A tryptophan on a β-strand, together with nearby phenylalanines and a helical methionine, gave a nonpolar character to the site examined on the target, NTF2-related export protein. Asparagines and charged residues made up much of the remaining surface.

Target sequence: MASVDFKTYVDQACRAAEEFVNVYYTTMDKRRRLLSRLYMGTATLVWNGNAVSGQESLSEFFEMLPSSEFQINVVDCQPVHDEATPSQTTVLVVICGTVKFEGNKQRDFNQNFLLTAQASPSNTVWKIASDCFRFQDWAS

Starting minibinder, 79 residues: MRELIEEVRRLLSRIQNSDDREEILRNGMRAVELGRDYFPEKADRNQGWLEKYAGDVEGLKIMAPVTARTFIRAFRRLQ

Here is the predicted structure of the unmutated complex.
Amino acid sequence: MASVDFKTYVDQACRAAEEFVNVYYTTMDKRRRLLSRLYMGTATLVWNGNAVSGQESLSEFFEMLPSSEFQINVVDCQPVHDEATPSQTTVLVVICGTVKFEGNKQRDFNQNFLLTAQASPSNTVWKIASDCFRFQDWAS
Amino acid sequence: MRELIEEVRRLLSRIQNSDDREEILRNGMRAVELGRDYFPEKADRNQGWLEKYAGDVEGLKIMAPVTARTFIRAFRRLQ
């Protein structure tokens, strides 16, 4: 691969990931019932150490969480090395920020997405394959 | 079904008005107990969640209401 092609590929993937992150947290805060649509049907979530898998369980889990206000401080993204995902475009997204769930104090959090590109007849659709969410102060 | 829903609603209210870890945990576990005969898989899952957070009052303040609302919704669907 030419270095220009690779740099362009990385830049495009990371811009897509940042746009996805904006959509994700807007959906989480304002349109919670639609959030599970951003996940693959086979997606898995580990939420503060609690494993949730499958579309129905994810949808139920998200709908039962209290209302939230997320503020995102940092987003880092990196395409996953081709050798790790040879035929699938995959991006690792690392997010840090704060969240206030209704009835709770504001907490710092970290979240990681493994985003994967889904081919469609007319466009590329990004979906979450794996998700790990953790409050920063939970372990203490 | 109405009586079960009202009981779990009372548990939810106690959870939401408490800062006491043991009280929140007890009321969350009571919701699991009420739901177990009807929804054994949901009960097992929610019990595991509450046990994972049992020593963390801030975690219980998020998850115990989730448990209560889960069973309220589940009982309503049986009506």

All structures were computed, as was every judgment that a replacement raised, lowered or preserved binding; nothing was measured.

The starting binder met the target through helix 3, helix 4 and the loop between them. Its Trp49, Ile62, Met63 and Val66 covered nonpolar target residues including Trp47, Phe61, Met64 and Phe135, while its Lys42 and Arg73 formed salt bridges with target Glu60 and Glu63, respectively. Each design was made from, and compared with, the best one so far, termed the incumbent.

Thr70Tyr, in binder helix 4, had as its predicted consequence a loss in complex formation. The threonine had only grazed Glu60 and Met64 on the target helix. The tyrosine variant could not be placed reliably, so a poor fit of the rigid ring was only an inference.

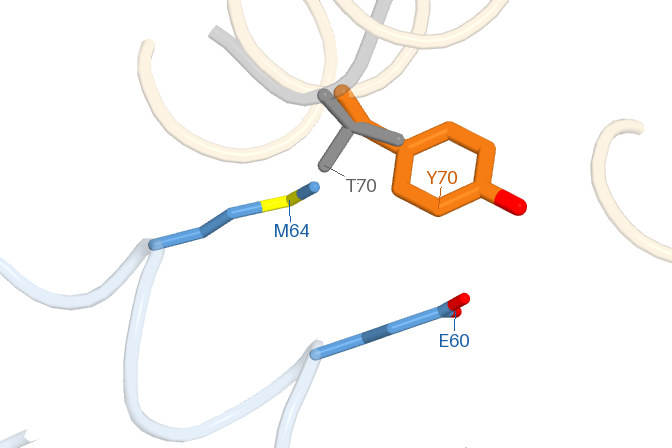
Thr70Tyr beside target Glu60 and Met64, with the old side chain in gray, the new one in orange and target residues in blue. The close-ups each come from a single predicted structure, whose polar contacts are dashed; a bond that most other predictions lack is treated as absent in the text.

Gly59Val, early in helix 4, was expected to leave the strength of the complex about unchanged. Glycine had made marginal contact with target Arg107 and Trp138, whereas valine rested against target Phe135, and binder Tyr53 gained hydrogen bonds to target Asn50 and the Asn48 backbone. The added contacts brought no evident advantage, and glycine was retained.

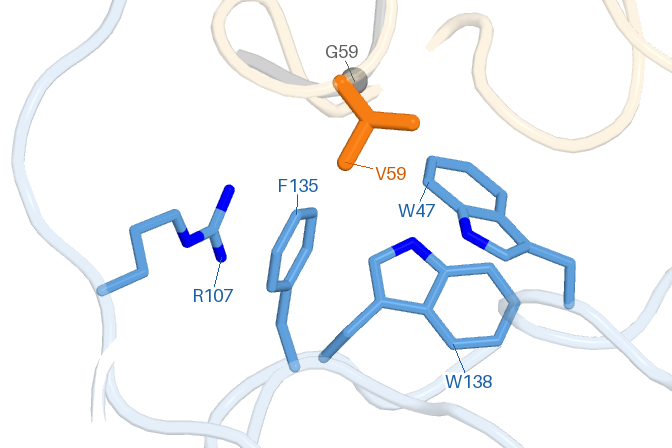
Gly59Val among target Trp47, Arg107, Phe135 and Trp138.

After Val66Ala, the binder was predicted to hold the target far more loosely than the incumbent did. This helix 4 valine had lain against target Met64 and Leu65, and no dependable arrangement emerged with alanine. Trimming the branched side chain to a methyl group probably left a gap in the hydrophobic interface.

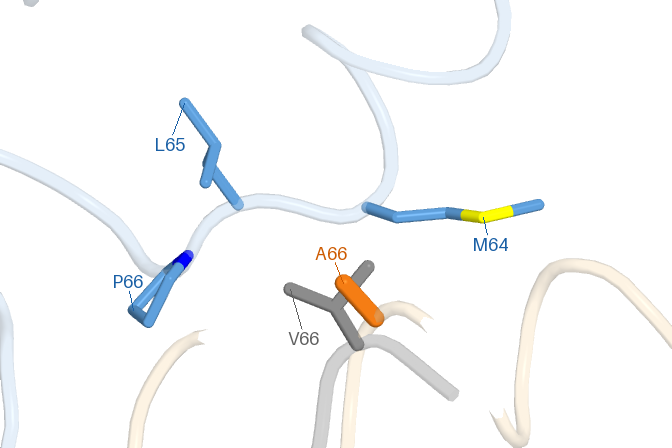
Val66Ala with target Met64, Leu65 and Pro66.

For Thr70Phe, the computed effect on complex formation was a loss. The light contact of threonine with target Glu60 and Met64 gave way to an uncertain binding mode. Since phenylalanine lacks the tyrosine hydroxyl, the ring they share was the likelier difficulty.

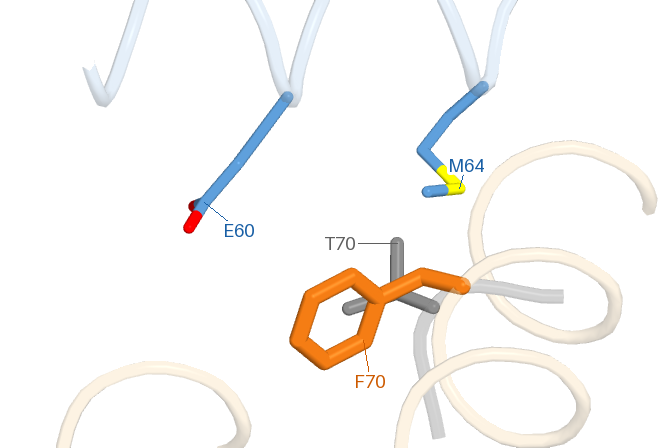
Thr70Phe next to target Glu60 and Met64.

Glu58Leu was expected to weaken the complex greatly. The glutamate, near the beginning of helix 4, had leaned on target Lys105, and the leucine variant had no well-defined position on the target. Leucine removed a negative charge beside a basic loop, which plausibly cost electrostatic attraction.

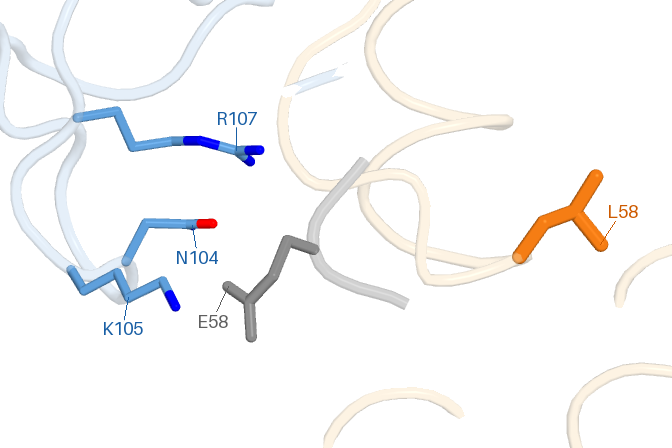
Glu58Leu, overlaid on the incumbent's pose, with target Asn104, Lys105 and Arg107.

With Asp56Glu, the modelled hold on the target was much looser than the incumbent's. The aspartate, in the loop joining helices 3 and 4, had sat against target Trp138; the contacts of glutamate could not be assigned with confidence. Because charge was conserved, the result suggested a need for the shorter side chain, perhaps to shape the loop.

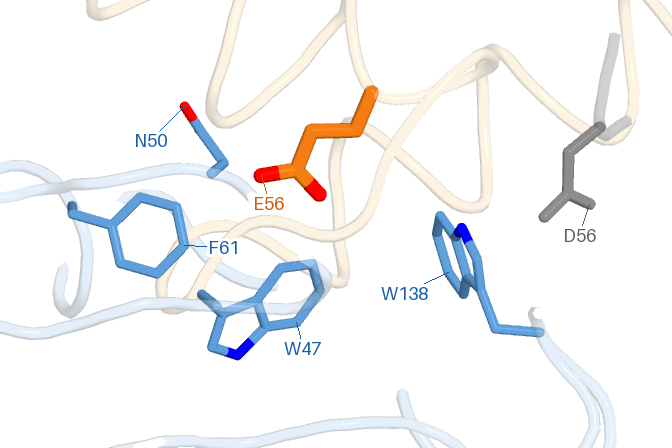
Asp56Glu, superposed on the incumbent's pose, with target Trp47, Asn50, Phe61 and Trp138.

Thr70Trp brought a predicted loss in complex formation. Where threonine had skimmed target Glu60 and Met64, tryptophan yielded no trustworthy model of the complex. As with tyrosine and phenylalanine, a broad, flat side chain appeared ill suited to this part of the target helix.

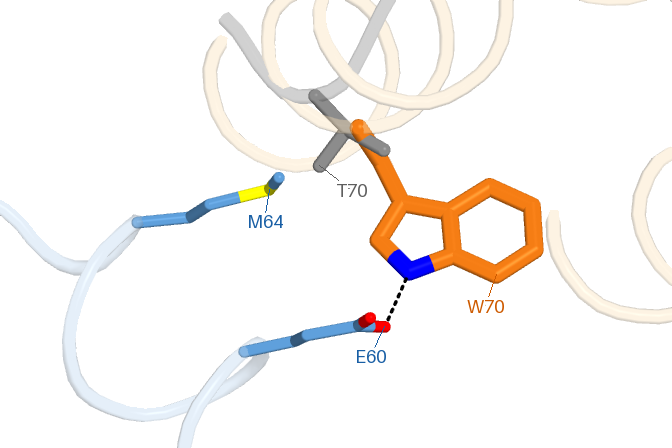
Thr70Trp alongside target Glu60 and Met64.

Lys42Leu, in helix 3, was expected to weaken the complex. Lysine had formed a salt bridge with target Glu60, which a shorter, uncharged leucine could not supply. The variant's placement was uncertain, but loss of that ion pair was the simplest explanation.

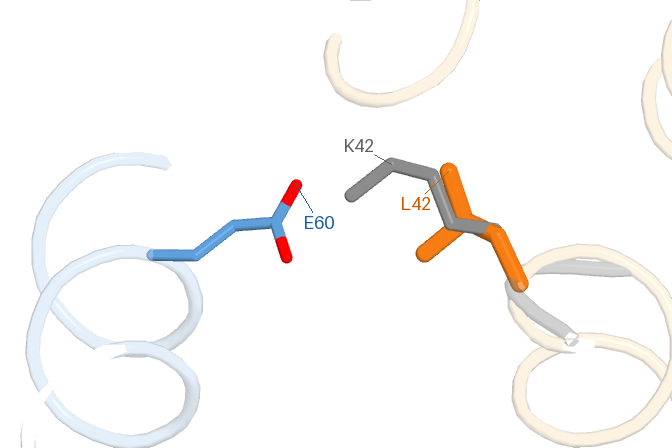
Lys42Leu, laid onto the incumbent's pose, with target Glu60.

Following Trp49His, the binder was computed to grip the target far less tightly than the incumbent. From helix 3, the tryptophan had spanned target Asn50, Val52 and Phe61, linking a strand to the helix. Histidine gave no reliable bound structure, and its smaller, more polar ring probably could not cover the same surface.

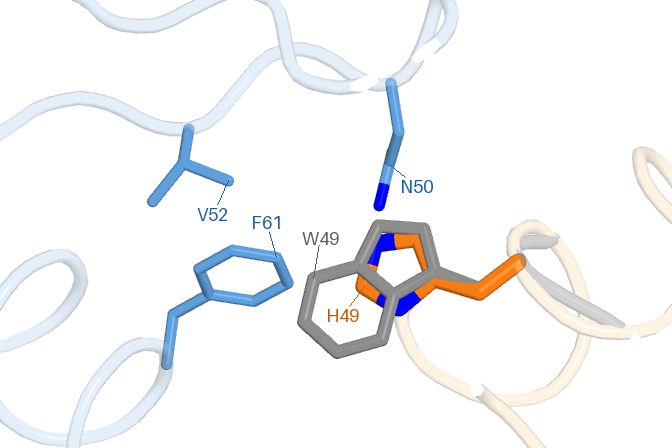
Trp49His, overlaid on the incumbent's pose, with target Asn50, Val52 and Phe61.

The predicted consequence of Asp56Leu was a large loss in complex formation. No credible arrangement replaced the one in which aspartate met target Trp138. Leucine roughly preserves the branching of aspartate, and glutamate had preserved its charge, so this loop position seemed to need both compactness and a polar group.

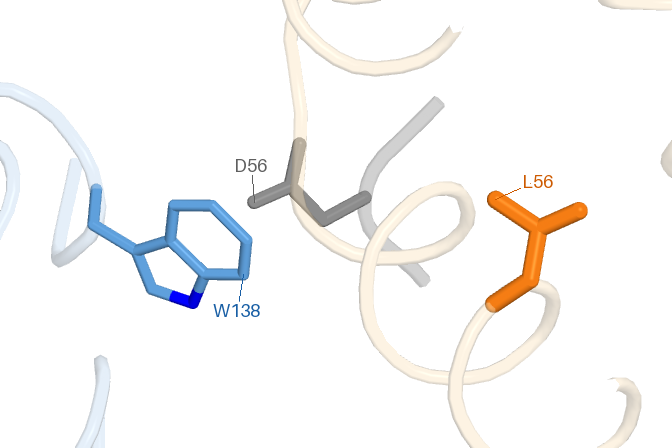
Asp56Leu, superposed on the incumbent's pose, with target Trp138.

Arg69Met, in helix 4, was expected to make the complex weaker. Arginine had only brushed target Met64, and the methionine variant could not be positioned with confidence. So slight an original contact did not explain the loss.

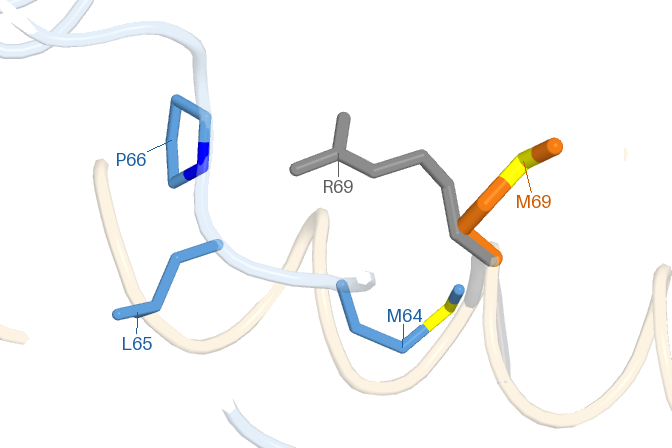
Arg69Met, laid onto the incumbent's pose, with target Met64, Leu65 and Pro66.

After Thr70Met, the binder was predicted to hold the target more tightly than the incumbent did. Methionine settled against target Glu60 and Met64, which threonine had scarcely reached, and binder Tyr53 gained a hydrogen bond to target Asn50. A flexible, unbranched chain could presumably follow a surface that the aromatic rings could not. This design became the incumbent.

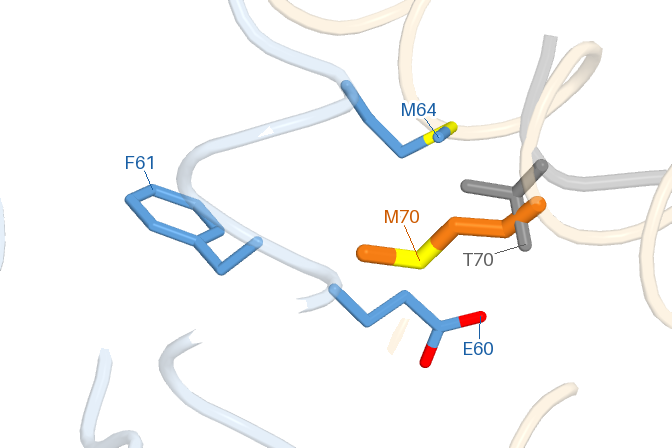
Thr70Met with target Glu60, Phe61 and Met64.

Tyr53Ser, in helix 3, produced a computed gain in complex formation. Tyrosine had contacted target Trp47, Asn48 and Trp138 and hydrogen-bonded to Asn50, whereas serine kept only a faint contact with Trp138. The lost contacts did not account for the gain, although relief of crowding was one possibility. The replacement was carried forward with Thr70Met.

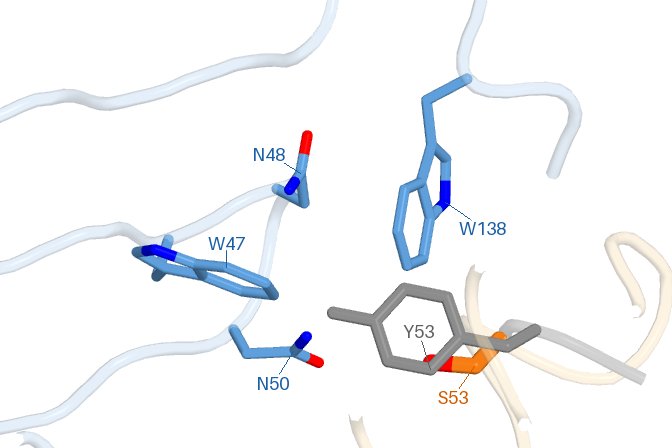
Tyr53Ser among target Trp47, Asn48, Asn50 and Trp138.

Lys52Ser, at the adjacent binder position, was expected to weaken the complex. Lysine had stretched along target Gly49 and Asn50, and serine exchanged that packing for a hydrogen bond to Asn50. The bond apparently did not compensate for the surface covered by the longer side chain.

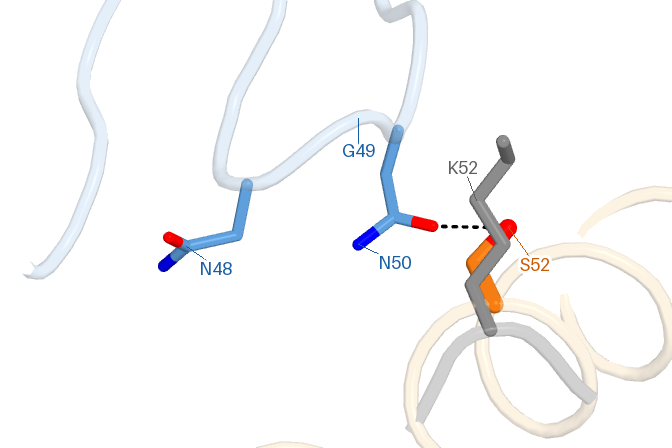
Lys52Ser near target Asn48, Gly49 and Asn50.

With Gly59Lys, the predicted hold on the target was far looser than the incumbent's. Glycine had lain just within reach of target Arg107 and Trp138, and lysine left the binding mode unresolved. As valine had been tolerated earlier, the likely problem was the length of lysine or its positive charge near target Arg107.

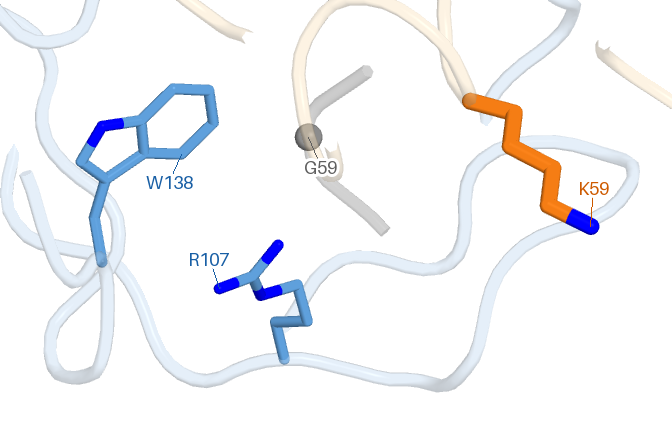
Gly59Lys, overlaid on the incumbent's pose, with target Arg107 and Trp138.

For Lys52Arg, the modelled consequence was a gain in complex formation. Arginine preserved the packing against target Gly49 and Asn50 and added a hydrogen bond to the Gly49 backbone, while its own backbone bonded to target Ser140. It thus seemed to combine the reach of lysine with hydrogen bonding, which serine had offered alone. The replacement joined Tyr53Ser+Thr70Met in the incumbent.

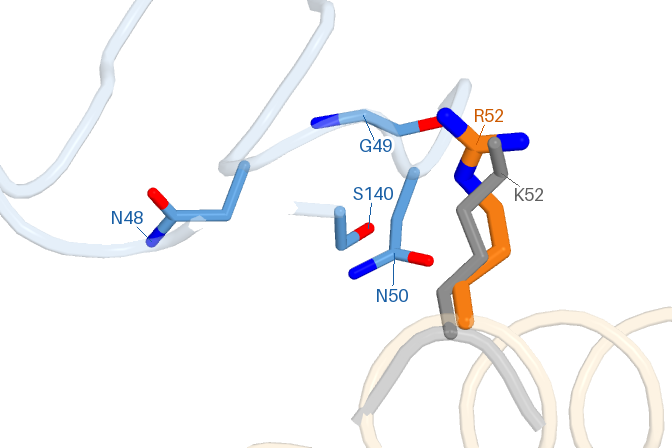
Lys52Arg with target Asn48, Gly49, Asn50 and Ser140.

Pro65Val, within helix 4, was expected to strengthen the complex. Proline had made no persistent contact, and valine only lightly met target Met64 and Pro66. Elsewhere, binder Ser53 gained a hydrogen bond to target Asn50, and binder Glu58 gained packing against target Asn104 and a salt bridge with target Arg107. Proline lacks the backbone hydrogen that a helix uses for bonding, so its removal may have helped by letting helix 4 seat better. Valine was retained.

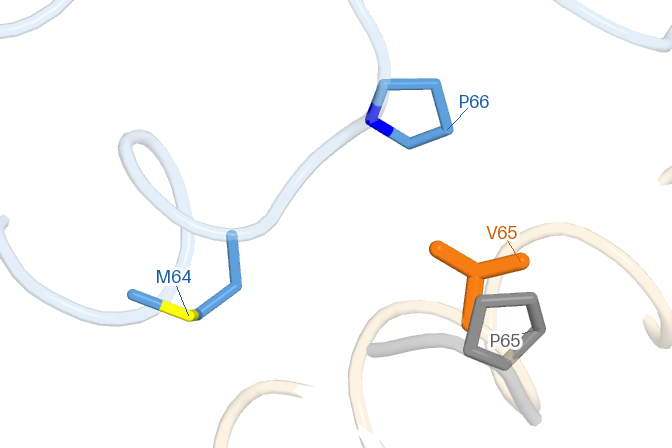
Pro65Val beside target Met64 and Pro66.

The best design overall was Lys52Arg+Tyr53Ser+Pro65Val+Thr70Met. Its predicted binding was far better than that of the starting design, and its interface was modelled with confidence.

Final sequence: MRELIEEVRRLLSRIQNSDDREEILRNGMRAVELGRDYFPEKADRNQGWLERSAGDVEGLKIMAVVTARMFIRAFRRLQ

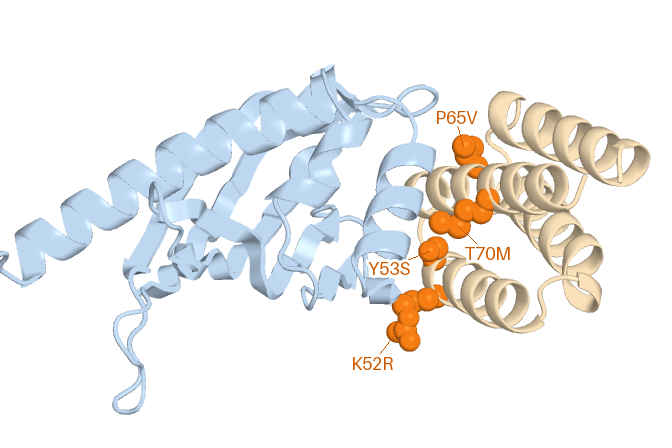
The whole final complex, with the target in pale blue, the binder in pale orange and side chains that differ from the start as orange spheres.

Taken together, the predictions favored a hydrophobic center with well-matched side chains: a large aromatic at binder position 49 against target Val52 and Phe61, valine at 66 against target Phe61, Met64 and Leu65, and a flexible methionine at 70 along the target helix. Binder Ile62 and Met63 completed this center around target Trp47, although neither was varied.

Around it, the predictions favored polar complementarity. Binder Arg52 and a small Ser53 hydrogen-bonded to target Gly49 and Asn50, respectively. Binder Asp56 and Glu58 paired with target Arg107, and Glu58 also with target Lys105, although the aspartate lay near the like charge of target Asp137. Binder Lys42 and the untested Arg73 paired with target Glu60 and Glu63, and binder Arg69 bonded to the backbone of target Met64. The binder features that the predictions disfavored were aromatic rings at 70, smaller side chains at 49, 52 or 66, tyrosine at 53, lysine at 59, proline at 65, nonpolar residues in place of the charges at 42, 56, 58 or 69, and even the lengthening of Asp56 to glutamate.